Designing a minibinder for an ABM domain protein

The target was an ABM domain-containing protein from Alphaproteobacteria.

Target sequence: MTVARHYVMHAKDADGAALDNALRAIADAVRPLPGCEGVEMLRDLANERRFIFIERWTDVDAHKAAGALLDKSVIKAMMAALDGPPEGAYLDYLLR

Starting binder: MLTREEKIERVKRKIESIKRRLRSWIRFKASIPNKNKSYDITATVIANTIKELKEAKEELARLQ

This is the structural model for those sequences.
């Protein structure tokens, strides 16, 4: 059953451009990985520095396995753009 | 164009923002297992944030 890996992130820069670019690079790297069913990237309409990044996976193990396949440079670029640590969770889809 | 006083206030706000980020990253690193890929990356973020803080304090000193 599909699980969501859900992240809340805040951009260090007021316009969010560096985080936006870094998240797009992560989405491109994640999308083809085994078990990935897609990604969504959203920006809070009331706070342009607040981003939601959602990855859909066949299960939690697929997401954990994918972490070993991601290049450190892509993760480093994302973390360098953050105003603080990302907040992540695994979520079930109760209604789609 | 910003006045000298406006530039000082902007840099003071930047310093407080950097301090808050630094505290958040230090807490986050303490929660990460050593073997996690994020541990070393977070350590690098902390070191760079300390450098940013030093540079902002130097900027403030030049304005005062």
């Amino acid at each position: 059953m599909t699980v969501a890996r859900h992240y809340v992130m805040h951009a260090k820069d007021a316009d969010g451009a560096a985080l936006d670019n870094a998240l797009r690079a992560i989405a491109d790297a994640v999308r083809p990985l085994p078990g990935c069913e897609g990604v969504e990237m959203l920006r809070d309409l009331a706070n342009e520095r607040r981003f939601i990044f959602i990855e859909r996976w066949t299960d939690v193990d697929a997401h954990k396995a994918a972490g070993a396949l991601l290049d450190k440079s892509v993760i480093k670029a994302m973390m360098a753009a953050l105003d603080g640590p990302p907040e992540g969770a695994y979520l079930d889809y109760l209604l789609r | 164009m910003l006045t000298r006083e406006e530039k000082i206030e902007r840099v003071k706000r930047k310093i407080e923002s950097i301090k808050r980020r630094l505290r958040s990253w230090i807490r986050f690193k303490a929660s990460i297992p050593n073997k996690n890929k994020s541990y070393d990356i977070t350590a690098t973020v902390i070191a760079n944030t300390i450098k940013e803080l030093k540079e902002a304090k130097e900027e403030l000193a030049r304005l005062q």

All structures and outcomes here were predicted by computer, not measured in experiments.

With S24K/W25D/F28L, the binder's predicted affinity fell far below that of the starting design, and no reliable pose emerged. In the first helix, Trp25 had lain against the target's Met79, Leu82, Gly84 and Pro85, with Phe28 and, faintly, Ser24 also meeting Pro85. A small, charged aspartate was probably a poor cover for that largely nonpolar patch.

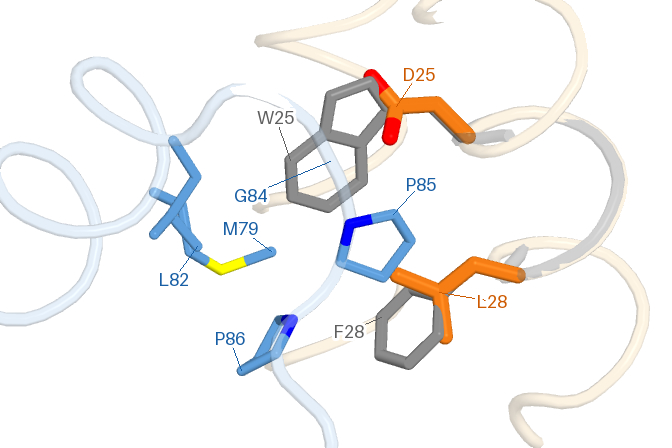
W25D and F28L laid onto the starting pose near target Met79 and Pro85, with old side chains gray, new ones orange and target residues blue. Each close-up shows one of several predicted models, with close polar atoms joined by dashes; the description keeps to bonds found in a majority of the models.

In the R20N/K37L/V45T mutant, modelled recognition of the target was about the same. Position 20 gave up a salt bridge to the target's Asp83, loop position 37 lost hydrogen bonds to the target backbone at Gly67 and Leu70, and Thr45 only grazed target Met79. Those polar links seemed dispensable.

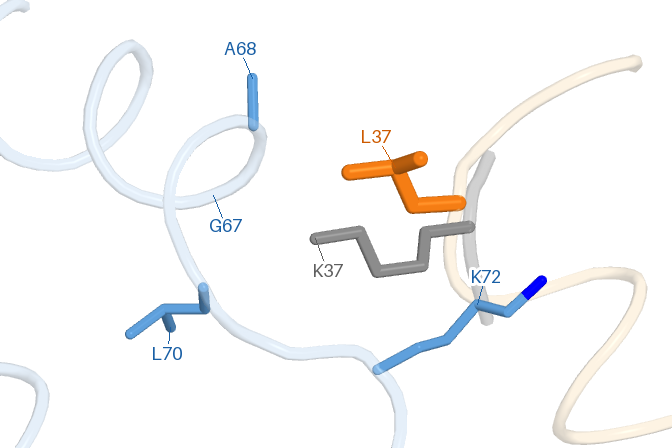
K37L near target Gly67, Leu70 and Lys72.

When it came to R21Y/W25S/I41W, predicted binding got far worse, with no dependable pose. The substitutions removed Arg21's salt bridge to target Asp83, shrank Trp25, and put a bulky ring where Ile41, in the second helix, had fitted against target Ile75, Lys76 and Met79. Any could have been responsible.

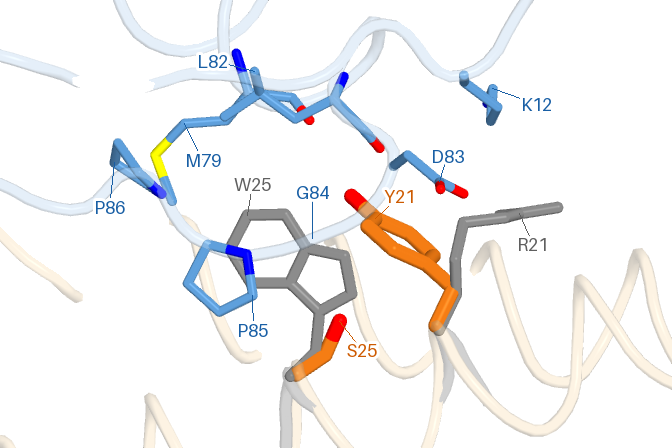
R21Y and W25S laid onto the starting pose near target Lys12, Met79 and Asp83.

Carrying F28M/T44H/V45T, the binder held roughly steady in computed affinity. Met28 rested on target Pro85 as phenylalanine had, suggesting that an aromatic ring was unnecessary there. His44 made fuller contact with target Lys76, while Thr45 loosened on Met79. The starting design remained the current lead.

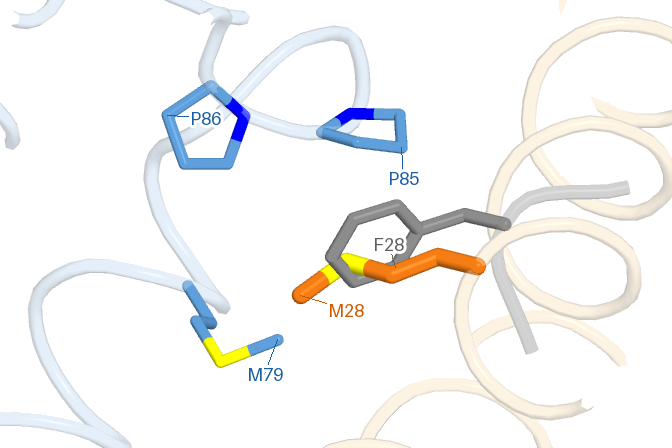
F28M beside target Met79, Pro85 and Pro86.

In the R21D/W25L/E52Y mutant, predicted recognition was much poorer, and the placement was uncertain. Position 21 turned acidic beside the target's acidic Asp83, and position 52 could no longer form its salt bridge with target Lys12. Leu25 stayed hydrophobic but offered less surface than tryptophan.

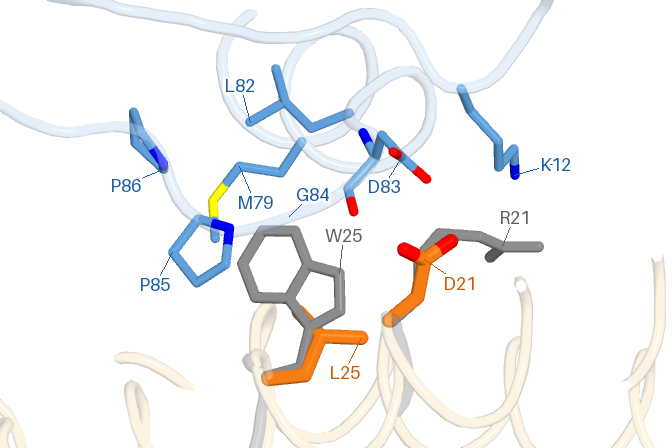
R21D and W25L laid onto the starting pose near target Lys12, Asp83 and Pro85.

As for R21E/F28W/T42F, modelled binding dropped sharply, leaving no trustworthy pose. Trp25 was still present, so it evidently could not secure the interface alone. Glu21 may have repelled target Asp83, or the larger rings at 28 and 42 may have crowded target Pro85 and Met79.

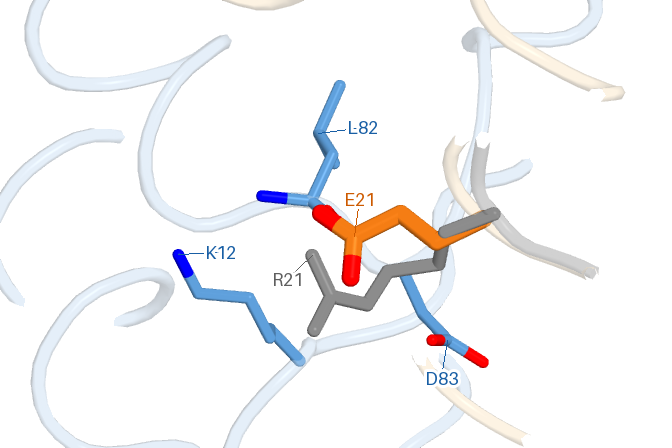
R21E laid onto the starting pose near target Lys12, Leu82 and Asp83.

With S17A/S38Y, predicted affinity rose, and this mutant became the current lead. Neither serine had made a steady contact with the target. Ala17 still made none, but Tyr38, in the second helix, settled against target Ile75 and Met79. That added hydrophobic contact was the likelier source of the gain, which came despite Lys37 losing its hydrogen bond to target Leu70.

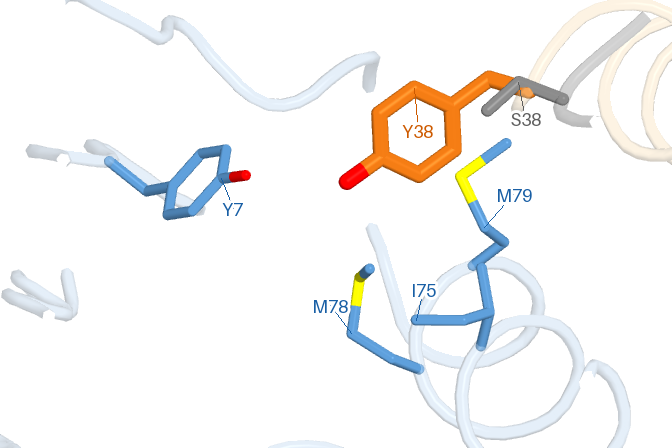
S38Y beside target Ile75 and Met79.

In the W25M/F28L/Y38W mutant, computed recognition was far poorer than in the current lead, with no convincing pose. Methionine probably could not reproduce Trp25's broad contact from target Met79 to Pro86, although Trp38 might also have been too large for the tyrosine's place.

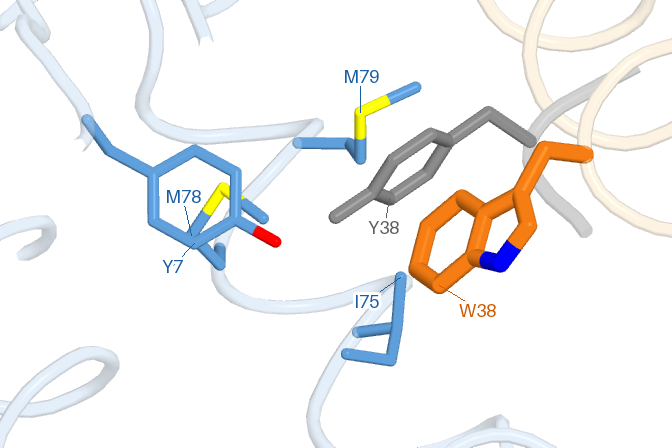
Y38W laid onto the current lead's pose near target Ile75 and Met79.

Turning to Y38L/I41A/V45T, predicted binding got worse. Leu38 only brushed target Ile75, Ala41 kept Met79 but lost Ile75 and Lys76, and Thr45 scarcely reached Met79. Since V45T had been tolerated in other mutants, the smaller side chains at 38 and 41 were the stronger suspects.

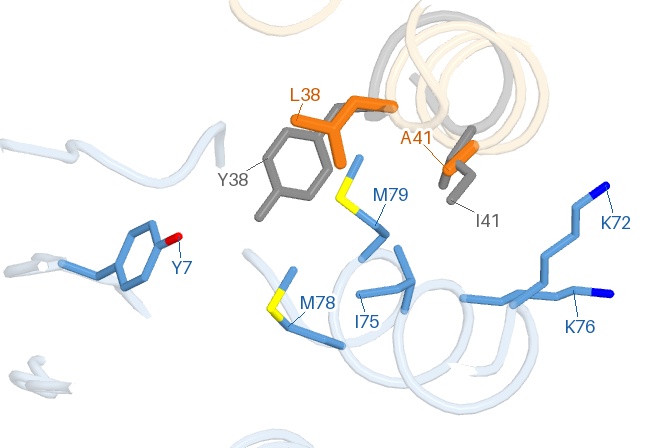
I41A and Y38L facing target Ile75, Lys76 and Met79.

Given W25P/Y38F/E52S, the binder's expected affinity fell steeply, and its position could not be established. Proline removed the tryptophan ring and may have distorted the first helix, while Ser52 had no charge to offer target Lys12. Alongside those changes, the loss of Tyr38's hydroxyl could not be judged.

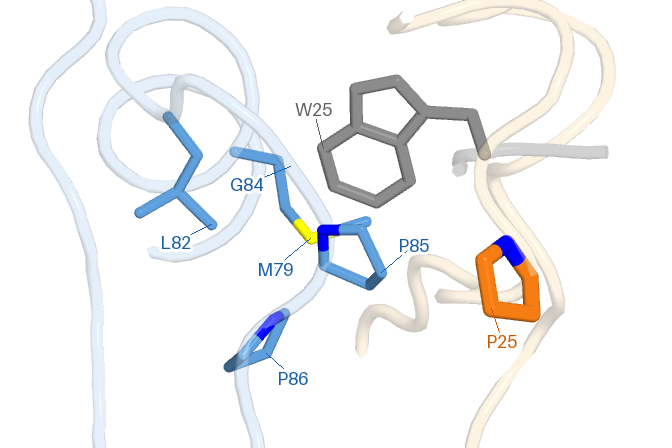
W25P laid onto the current lead's pose near target Met79, Leu82 and Pro85.

In the K37E/N48E/K51E mutant, modelled recognition was better, and all three substitutions were carried forward. Lys37 had only skimmed target Tyr7, His63 and Gly67, whereas Glu37 sat against Gly67. Glu48 formed a salt bridge with target Lys76 where asparagine had made no steady contact, and Val45 now met that lysine too. Glu51 had no steady partner. Added negative charge plausibly suited a target helix bearing Lys72 and Lys76.

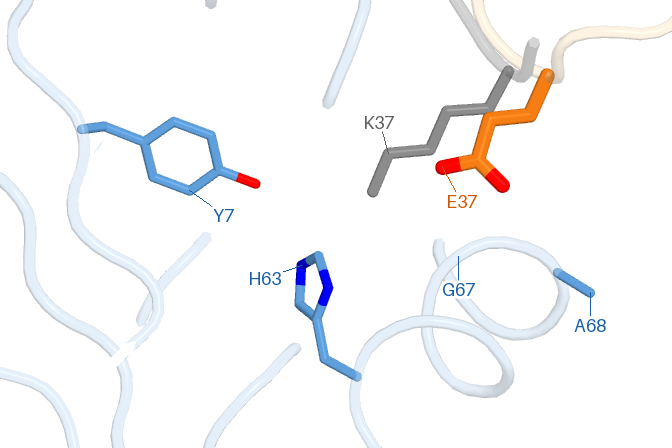
K37E near target Tyr7, His63 and Gly67.

When it came to R20N/V45A/E52R, predicted binding got much worse, and no credible pose remained. R20N had been tolerated earlier, which pointed toward the other two substitutions. Alanine offered less than Val45 had to target Lys76 and Met79, and Arg52 replaced the attraction to target Lys12 with likely repulsion.

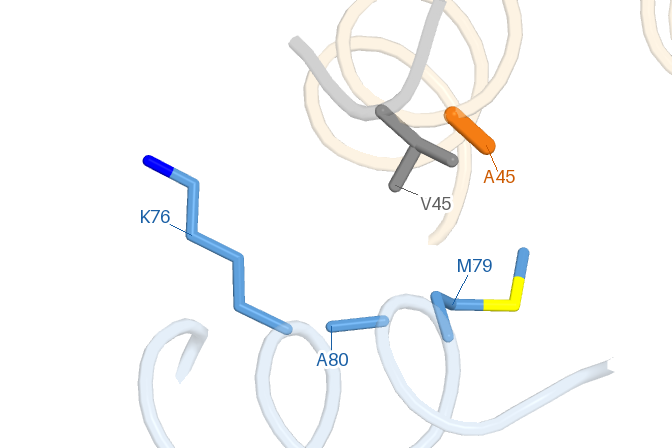
V45A near target Lys76, Met79 and Ala80.

With R21W/T44G/E52L, computed affinity fell a long way, and the binding arrangement was unresolved. Arg21 had lain against target Lys12 and Asp83, with Glu52 pairing with that lysine, so hydrophobic replacements may have left both target charges poorly accommodated. Glycine could also have destabilized the second helix.

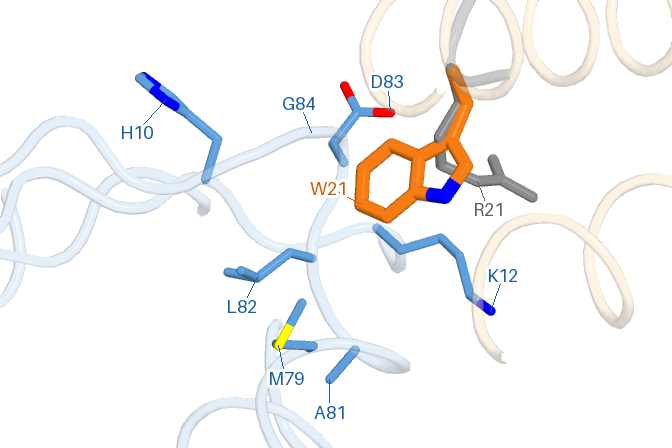
R21W laid onto the current lead's pose near target Lys12 and Asp83.

In the V45W/E48W mutant, predicted recognition was far poorer, without a reliable pose. The compact Val45 had fitted against target Lys76 and Met79, and Glu48 had paired with Lys76. Two tryptophans removed that charge pairing and probably overfilled the space between the helices.

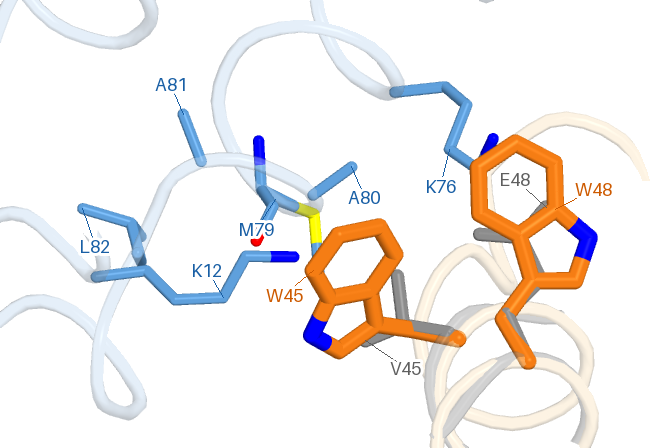
V45W and E48W laid onto the current lead's pose near target Lys76 and Met79.

As for K14R/F28L/T42I, modelled binding got better, making this the current lead. Thr42 had hardly reached target Met79, but the more hydrophobic isoleucine packed against it, a plausible source of the gain. Tyr38 also engaged Met79, while Ile41 let go of it. Leu28 kept the contact with target Pro85, joined by Ser24, and position 14 still had no steady contact. F28L's success here suggested that it was not the main problem in the earlier mutants containing it.

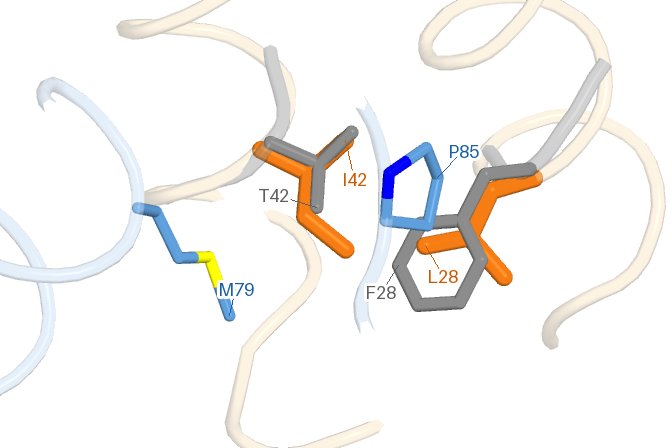
F28L and T42I beside target Pro85 and Met79.

Carrying L28K/Y38D/E48G, the binder fell in predicted affinity. Lys28 still lay on target Pro85, though Ser24 slipped off it. Asp38 kept target Met79 but lost Ile75, and Gly48 gave up the salt bridge to Lys76. Contacts gained by Ile41 with target Met79 and by Thr44 with Lys76 apparently did not compensate.

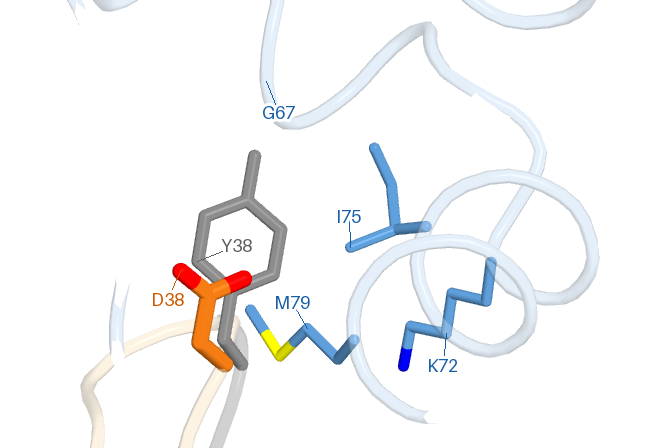
Y38D near target Ile75 and Met79.

The best design overall therefore carried K14R/S17A/F28L/K37E/S38Y/T42I/N48E/K51E. It was predicted to bind far better than the starting design, with a confidently modelled interface.

Final binder: MLTREEKIERVKRRIEAIKRRLRSWIRLKASIPNKNEYYDIIATVIAETIEELKEAKEELARLQ

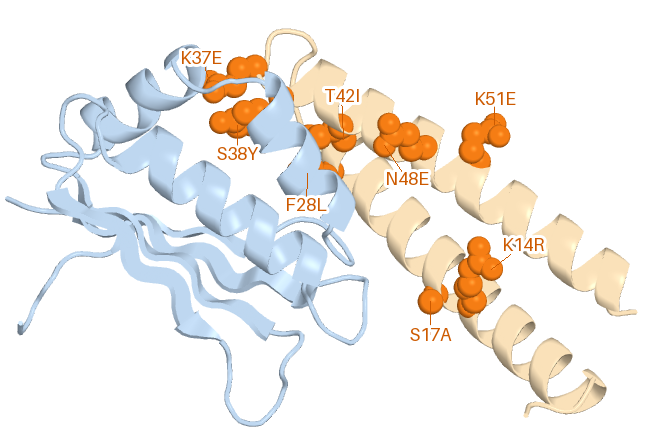
The final complex, with the target pale blue, the binder pale orange and side chains that differ from the start as orange spheres.

The predictions favored a binder that covered the target's nonpolar surface around Ile75, Met79 and Pro85. On the first helix, that meant a broad tryptophan at 25, with leucine, methionine or phenylalanine at 28. On the second, it meant tyrosine at 38, isoleucines at 41 and 42, and a compact valine at 45, where threonine was also tolerated.

Around that core, they favored Arg21 beside target Asp83, Glu52 paired with target Lys12, Glu48 paired with target Lys76, and Glu37 near target Gly67 and Lys72. They argued against shrinking 38 or 41, crowding 41 or 45 with tryptophan, and above all replacing Arg21, Trp25 or Glu52. Every mutant that altered one of those three fared far worse in predicted binding, although substitutions always came in groups, so no position's contribution was established on its own.